Refining an antibody Fv against a polyhydroxyalkanoic acid system family protein

The target is a polyhydroxyalkanoic acid system family protein from the Terrabacteria group. All structures and binding outcomes here are computed estimates, untested by experiment.

Target sequence: MPKSTVTVPHTLGKEEALNRLTGLLSQAKAQYGDRITDVHENWTESGGTFSFKAMNFTICGSLDVTDTDVEINGEYPWAAKPFQGTIEATLRERAERLLA

Starting design: VH: DVQLQESGPSLVKPSQTLSLTCSVTGDSVARGYWSWIRKFPGNRLEYMGFVGTDGETDYNPSLKSRISITRDTSKNQYYLDLNSVTTEDTATYYCANWHLEYWGQGTLVTVSA VL: DIVLTQSPATLSVTPGNSVSLSCRASQSVSSVLHWYQQKSHESPRLLIKYASQLHSGIPSRFSGSGSGTDFTLSINSVETEDFGMYFCQQSYKFPATFGGGTKLEIK

In silico complex, binder last:
């Protein structure tokens, strides 16, 4: 199973960073239209879990949020291997914009 | 339209290296991931491995150090080398794109003394 | 490796009747399972991708269903051109693996 870890620094503190990240995948769906579907999110005090369908692949992962960083972990089917770099870049870009 | 075509010898002796070429038209070998698959007598299919962007490779563990998949982007071709063949390597060999949507016609390779 | 078990090994059918072919995975492959047809002396032909999506150019009498470990290919009103071998294939976990096949033949 291909795996990705994306770490994005921030200066917001844990509570504010988490608040901004709520709905991250729903906002990405709005931007990418039909390319992201079946979005599920479950948030906790320090992060969350998520899954979504993109390009016919189900992608699952987690977020861990601290006062200074957000760590995003993702796992995908082997068939999605060619898209790993694009997925990582997109996640990094979205998180950086939200945490700026 | 993407088209793939295998070429190479149809007969290889045991202990030699089986070498095949896949010629690709309608897409660029440099920009994708490209596969080799083989079909044994008796209809068993085996995914052999791939070569991808920047020459990245991964191989079926069943083939371990015997297999090498390489490419030449200037010729828009990629290659299979299977070392130390035995009669159990007799199969029809296919090249295909990553999604296994476009396949070559297949080439039967017989390993025989 | 993920083992795909296809049943039955051979299925005899009169043209015009409908059939279902089974593929069972040794562990979950989510929906990352595909169906192929292969006739004698031809390359595999993709029919269904991602369990249920009809591939472009494939007649609508073909359909797929299932997720996880149990998958079905259905052919509604089999035509004479449909006879041949059918394979399932997973691309969820490396290496990709194929089922042993089901031969569809005229009854």
């Amino acid at each position: 199973m291909p795996k990705s870890t994306v770490t994005v620094p921030h200066t917001l503190g844990k509570e504010e960073a988490l608040n901004r990240l709520t709905g991250l995948l729903s906002q990405a769906k709005a931007q990418y239209g039909d390319r992201i579907t079946d979005v599920h999110e479950n948030w906790t005090e320090s992060g969350g879990t998520f899954s979504f369908k993109a390009m016919n692949f189900t992608i699952c992962g987690s977020l861990d949020v601290t006062d200074t960083d957000v760590e995003i972990n993702g796992e995908y089917p082997w068939a999605a291997k060619p898209f790993q770099g694009t997925i990582e870049a997109t996640l990094r870009e979205r998180a950086e914009r939200l945490l700026a | 339209d993407v088209q793939l075509q295998e070429s190479g010898p149809s007969l290889v002796k045991p202990s030699q290296t089986l070498s095949l070429t896949c010629s690709v038209t309608g897409d660029s070998v440099a920009r994708g991931y490209w596969s080799w698959i083989r079909k044994f007598p008796g209809n068993r299919l085996e995914y052999m491995g791939f070569v991808g962007t920047d020459g990245e490779t991964d191989y079926n563990p069943s083939l371990k150090s015997r297999i090498s998949i390489t490419r030449d982007t200037s010729k828009n071709q990629y290659y299979l080398d299977l070392n130390s063949v035995t009669t159990e390597d007799t199969a029809t060999y296919y090249c295909a794109n990553w999604h296994l949507e476009y396949w070559g016609q297949g080439t039967l390779v017989t390993v025989s003394a | 490796d993920i083992v795909l078990t296809q049943s039955p090994a051979t299925l005899s059918v009169t043209p015009g009747n409908s059939v279902s072919l089974s593929c069972r995975a040794s562990q979950s492959v989510s929906s990352v399972l595909h169906w192929y047809q292969q006739k004698s002396h031809e390359s595999p032909r993709l029919l269904i991708k991602y369990a249920s999506q009809l591939h472009s150019g494939i007649p609508s009498r073909f359909s797929g269903s299932g997720s996880g470990t149990d998958f079905t290919l259905s052919i509604n009103s089999v035509e004479t051109e449909d006879f041949g071998m059918y394979f399932c294939q997973q691309s969820y976990k490396f290496p990709a693996t194929f089922g042993g096949g089901t031969k569809l033949e005229i009854k």

Numbering runs sequentially along each chain. The starting design sits around target W78, on a helix, enclosing it with heavy-chain Y47, F50 and W98 and light-chain S91, F94 and A96. Heavy-chain E56 forms a salt bridge with target K81, and heavy-chain Y33 rests on target P82. The light chain also reaches target loop residues M1, N56 and P77 and strand residue F57. This design is the first template, the best design so far, on which each variant is built and against which it is judged.

1. Following light-chain Y50W and Q53Y, the binder is predicted to bind the target more weakly. In the template's CDR-L2, Y50 lies against target N56 and F57, and Q53 hydrogen-bonds to target N56. The variant cannot be placed reliably, so crowding by the larger rings is only a guess. The template stays.

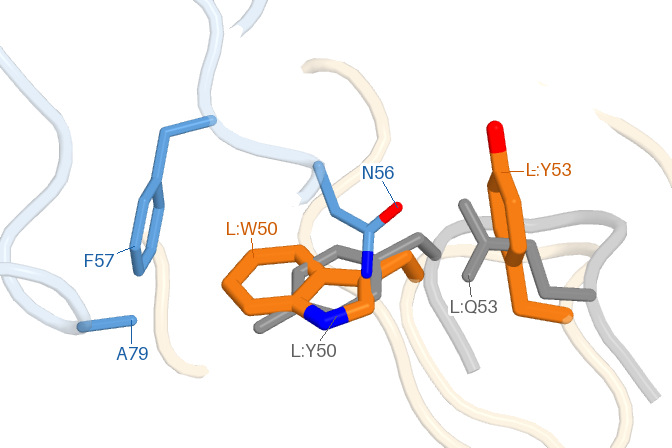
Light-chain Y50W and Q53Y beside target N56, F57 and A79, with old side chains gray, new ones orange and target residues blue. Dashes in these pictures mark polar contacts in a single prediction; the description keeps to bonds found in a majority of the models.

2. The light-chain Q53E and Y92L swaps are expected to leave the binder less able to bind the target. They put a charge on the hydrogen-bond partner of target N56 and remove a CDR-L3 ring from target M1 and P77. With no dependable model of the complex, neither swap can be singled out, and both are dropped.

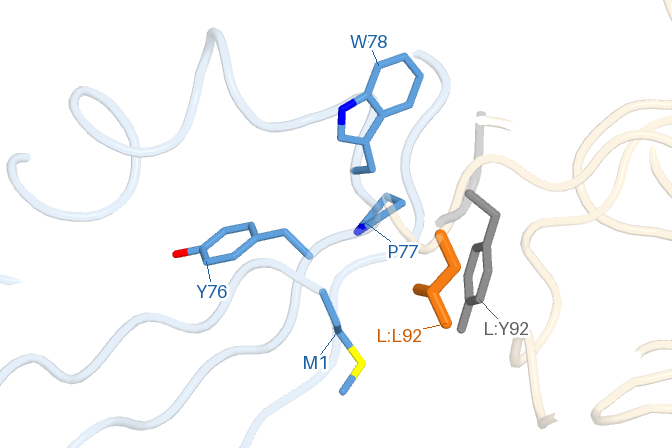
Light-chain Y92L with target M1, Y76, P77 and W78.

3. With light-chain V32Y included, the binder is predicted to outbind the template. The CDR-L1 valine meets only target P77. Tyrosine keeps that contact, reaches target F57 and hydrogen-bonds to the backbone of target N56 and T58. The longer side chain seems to help by spanning loop and strand. This variant becomes the template.

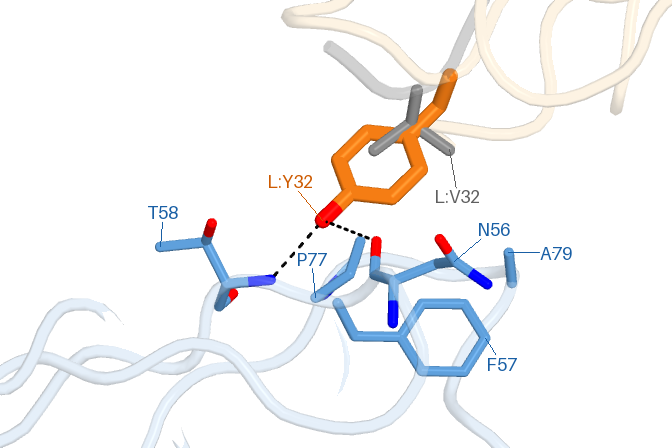
Light-chain V32Y with target N56, F57, T58, P77 and A79.

4. Following heavy-chain W98R and light-chain S91N, the target is expected to be bound far worse than by the template. The CDR-H3 tryptophan covers target W78, K81 and P82, the CDR-L3 serine adjoins target W78, and both hydrogen-bond to the backbone of target A79. The new contacts are uncertain, but a charge and a larger polar group may suit this mostly nonpolar patch poorly. Neither swap is kept.

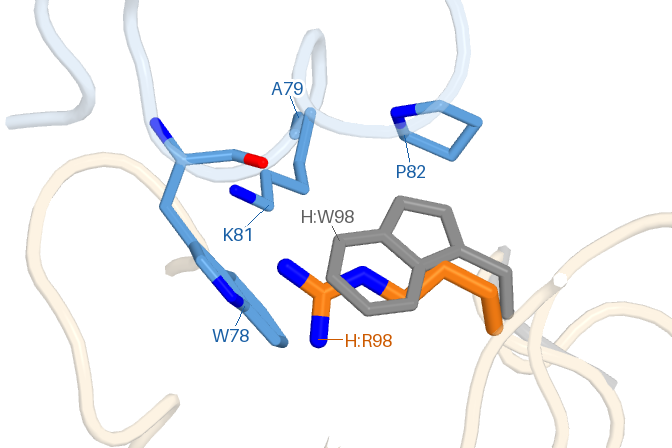
Heavy-chain W98R, laid onto the template's pose, with target W78, A79, K81 and P82.

5. Modeling light-chain Y92W and F94L suggests poorer binding. In CDR-L3, W92 still touches target M1 and P77, and L94 still touches target W78, while light-chain Y32 adds a contact with target A79. These contacts do not explain the decline. The template stands.

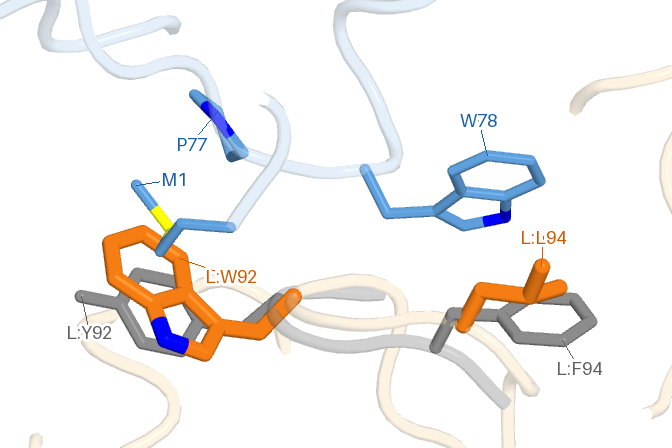
Light-chain Y92W and F94L with target M1, P77 and W78.

6. Following light-chain Y32I, the binder is predicted to bind about as strongly as before. Isoleucine gives up the hydrogen bonds to the backbone of target N56 and T58 but still covers target F57 and P77. This implies that tyrosine's advantage over valine comes mainly from nonpolar contact with target F57. The template keeps tyrosine.

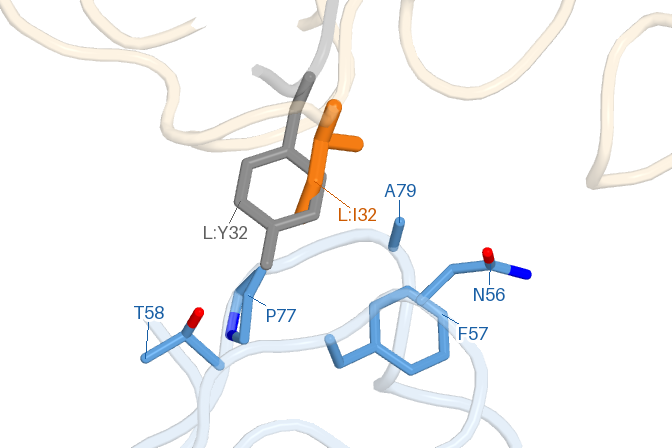
Light-chain Y32I with target N56, F57, T58, P77 and A79.

7. The light-chain A96W swap is expected to leave the binder far less able to bind the target. This CDR-L3 alanine sits directly against target W78. No trustworthy pose emerges for the variant, but an indole probably cannot fit where a methyl group already meets the target. Alanine stays.

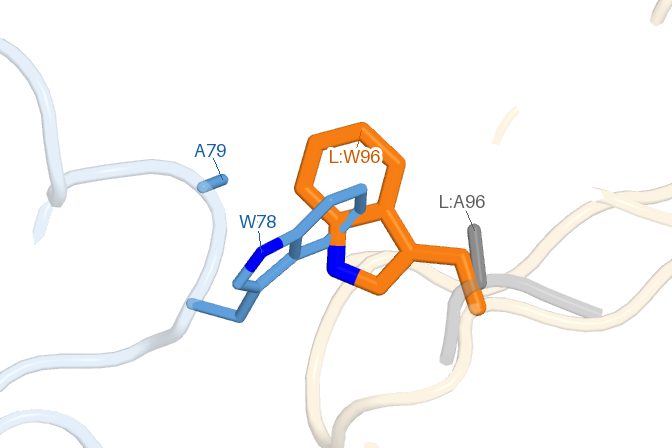
Light-chain A96W, laid onto the template's pose, with target W78 and A79.

8. With heavy-chain Y33A and light-chain K93D included, the binder is predicted to fall far short of the template. The CDR-H1 tyrosine leans on target P82, while the CDR-L3 lysine only grazes target M1 and W78. Losing a ring against proline is a plausible cost, but the variant's placement is unclear and the charge reversal may also matter. Both swaps are discarded.

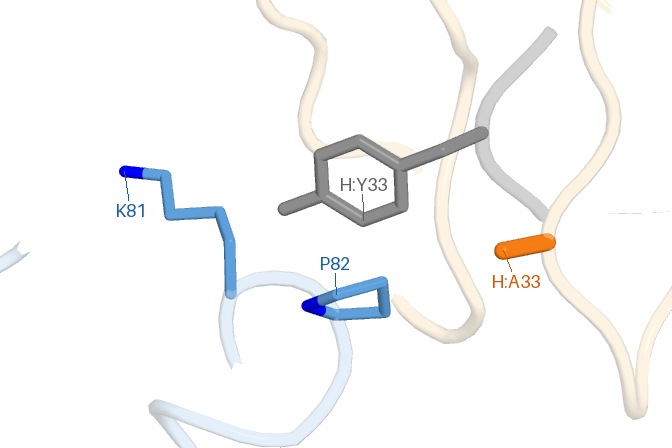
Heavy-chain Y33A with target K81 and P82.

9. Following heavy-chain H99F and light-chain Y92L, the target is expected to be bound better than by the template. The CDR-H3 histidine hardly reaches target A79, whereas phenylalanine settles against target F83. The leucine preserves tyrosine's contacts with target M1 and P77 and its backbone hydrogen bond to target W78, though light-chain S91 loses touch with that tryptophan. The new aromatic pairing may explain the gain, but neither swap is tested alone. Both enter the template.

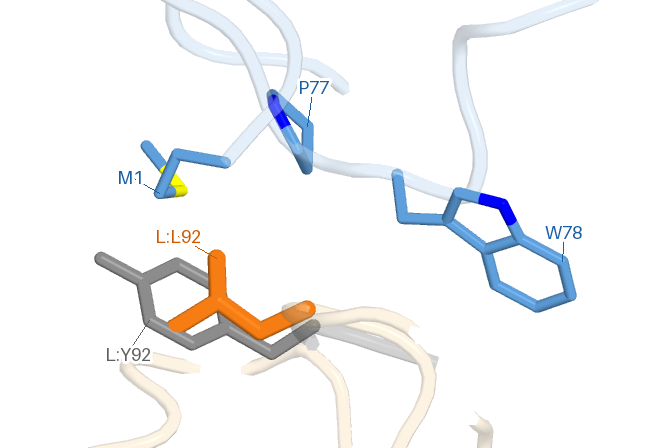
Light-chain Y92L with target M1, P77 and W78.

10. Modeling heavy-chain Y33E and light-chain Y50F suggests poorer binding. Glutamate still meets target P82, and phenylalanine still meets target N56 and F57. Elsewhere, heavy-chain F50 gains contact with target K81 and light-chain K93 leaves target M1. A carboxylate may be a poor partner for proline, or the lost light-chain hydroxyl may matter; the contacts do not settle it. The template is unchanged.

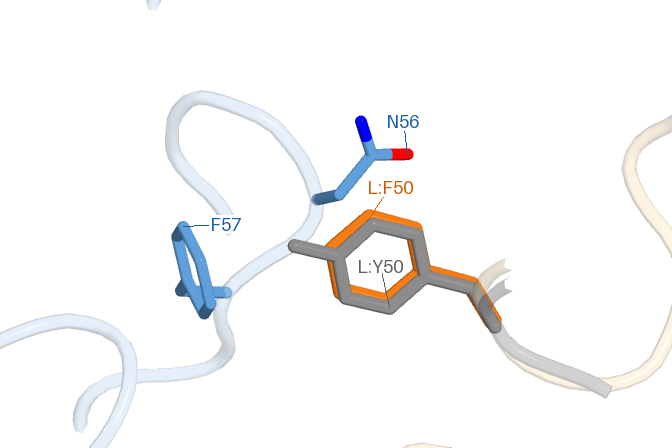
Light-chain Y50F with target N56 and F57.

11. Following light-chain Y32D, the binder is predicted to bind more weakly. Aspartate retains target P77 but loses target F57 and the hydrogen bond to the backbone of target T58. Together with the valine and isoleucine results, this points to a need for nonpolar bulk that reaches the strand. Tyrosine remains.

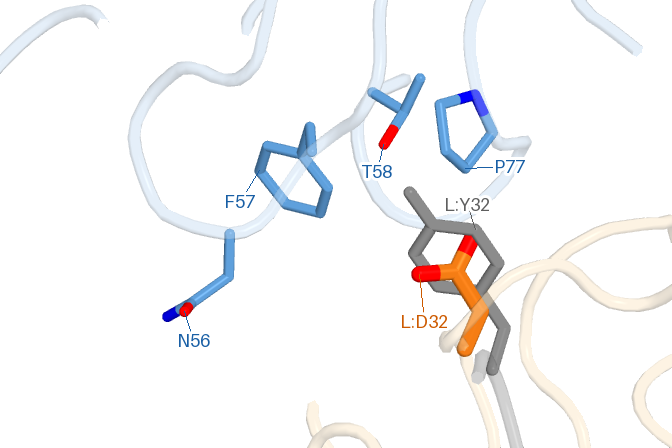
Light-chain Y32D with target N56, F57, T58 and P77.

12. The heavy-chain W98F and light-chain S91T swaps are expected to leave the binder better able to bind the target. Phenylalanine covers target W78, A79, K81 and P82 as tryptophan does, without the hydrogen bond to A79. Threonine keeps serine's backbone hydrogen bond to target A79 and adds close contact with target W78 and A79. Heavy-chain F50 also gains target K81, and heavy-chain F99 gains target P82. A snugger nonpolar fit appears to outweigh the lost bond, and the pair is carried forward.

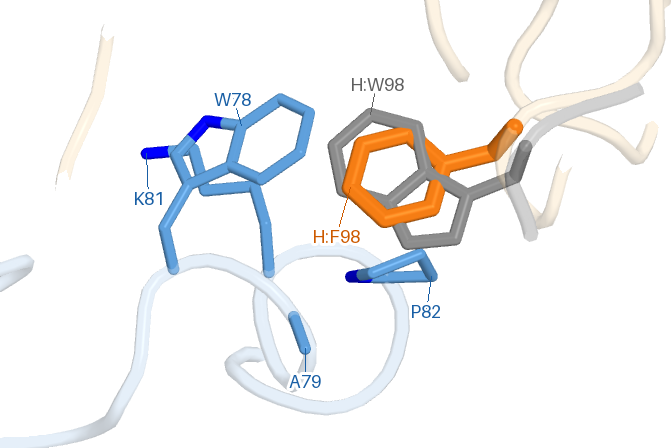
Heavy-chain W98F with target W78, A79, K81 and P82.

13. With light-chain Y50R and L92F included, the binder is predicted to underperform the template by a wide margin. Phenylalanine reproduces leucine's contacts, but arginine holds only target N56 and lets go of target F57. Light-chain Q53 also loses its hydrogen bond to target N56, and heavy-chain F99 parts from target P82. Disruption around CDR-L2 is the likelier cause, though the swaps are not separated. Neither is adopted.

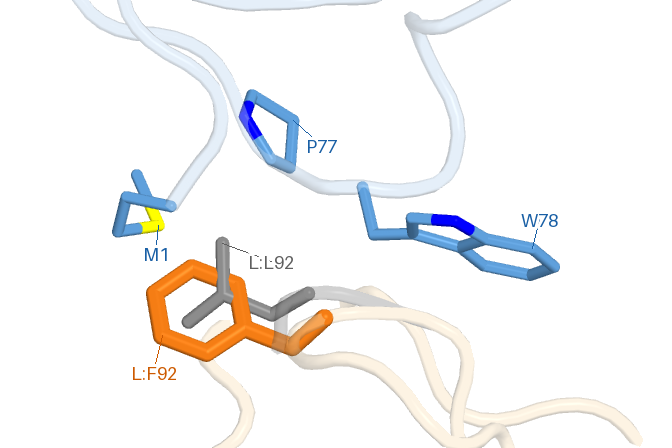
Light-chain L92F with target M1, P77 and W78.

14. Following heavy-chain F98I, the target is expected to be bound worse than by the template. Isoleucine keeps target W78 and P82 but no longer meets target A79 or K81. A smaller, branched side chain apparently cannot cover this stretch of helix as a flat ring does. Phenylalanine stays.

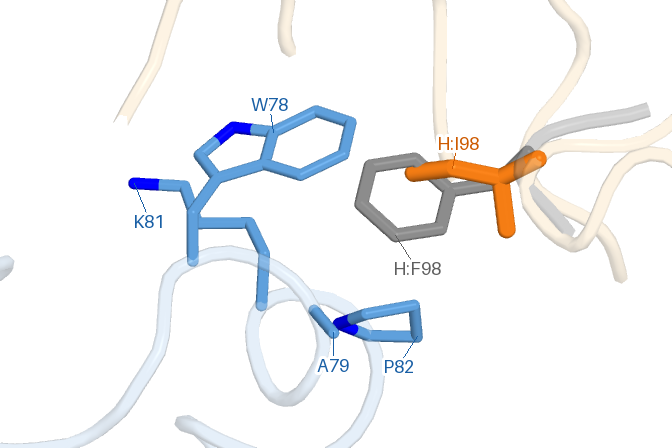
Heavy-chain F98I with target W78, A79, K81 and P82.

15. Modeling heavy-chain D58S and light-chain L92S suggests much poorer binding. The CDR-H2 aspartate only brushes target W78, and its replacement makes no lasting contact. Light-chain S92 loses target M1 and P77 along with the backbone hydrogen bond to target W78, which it now just skims. Light-chain Y32 also loses its bond to the backbone of target N56. Bulk at light-chain 92 may steady CDR-L3, although the heavy-chain swap could contribute. The template stands.

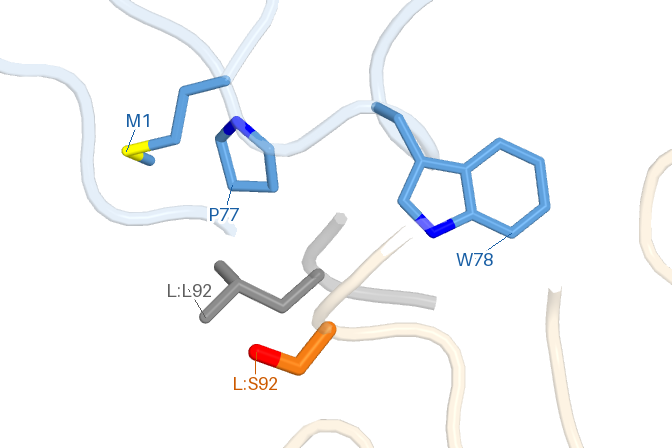
Light-chain L92S with target M1, P77 and W78.

The best design is variant 12, which carries heavy-chain W98F and H99F and light-chain V32Y, S91T and Y92L. It is predicted to bind far better than the starting design, with moderate confidence in the modeled interface.

Final design: VH: DVQLQESGPSLVKPSQTLSLTCSVTGDSVARGYWSWIRKFPGNRLEYMGFVGTDGETDYNPSLKSRISITRDTSKNQYYLDLNSVTTEDTATYYCANFFLEYWGQGTLVTVSA VL: DIVLTQSPATLSVTPGNSVSLSCRASQSVSSYLHWYQQKSHESPRLLIKYASQLHSGIPSRFSGSGSGTDFTLSINSVETEDFGMYFCQQTLKFPATFGGGTKLEIK

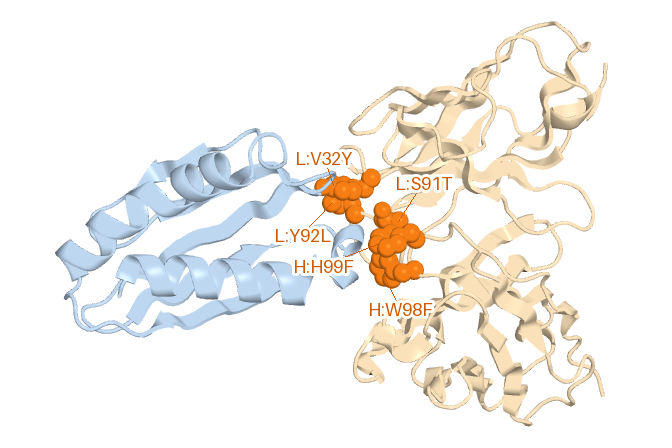
The whole final complex, with the target pale blue, the binder pale orange and side chains that differ from the start as orange spheres.

The predictions favor a close, largely nonpolar fit over target P77 to F83. Target W78 is held by aromatic heavy-chain Y47, F50 and F98 and light-chain F94, with a small residue at light-chain 96. Phenylalanine at heavy-chain 98 is favored together with threonine at light-chain 91. So is phenylalanine at heavy-chain 99, reaching target F83, together with leucine at light-chain 92, covering target M1 and P77. Light-chain 32 does best with tyrosine or isoleucine bridging target F57 and P77. The favored design also retains tyrosines at heavy-chain 33 and light-chain 50, the hydrogen bond from light-chain Q53, the CDR-L3 backbone hydrogen bonds and the salt bridge from heavy-chain E56, a residue never varied.

The predictions disfavor tryptophan at light-chain 96, aspartate at light-chain 32 and loss of the ring at heavy-chain 98. Less firmly, because the evidence comes from paired swaps, they argue against serine at light-chain 92 and against charges at heavy-chain 33 and 98 or light-chain 50 and 53.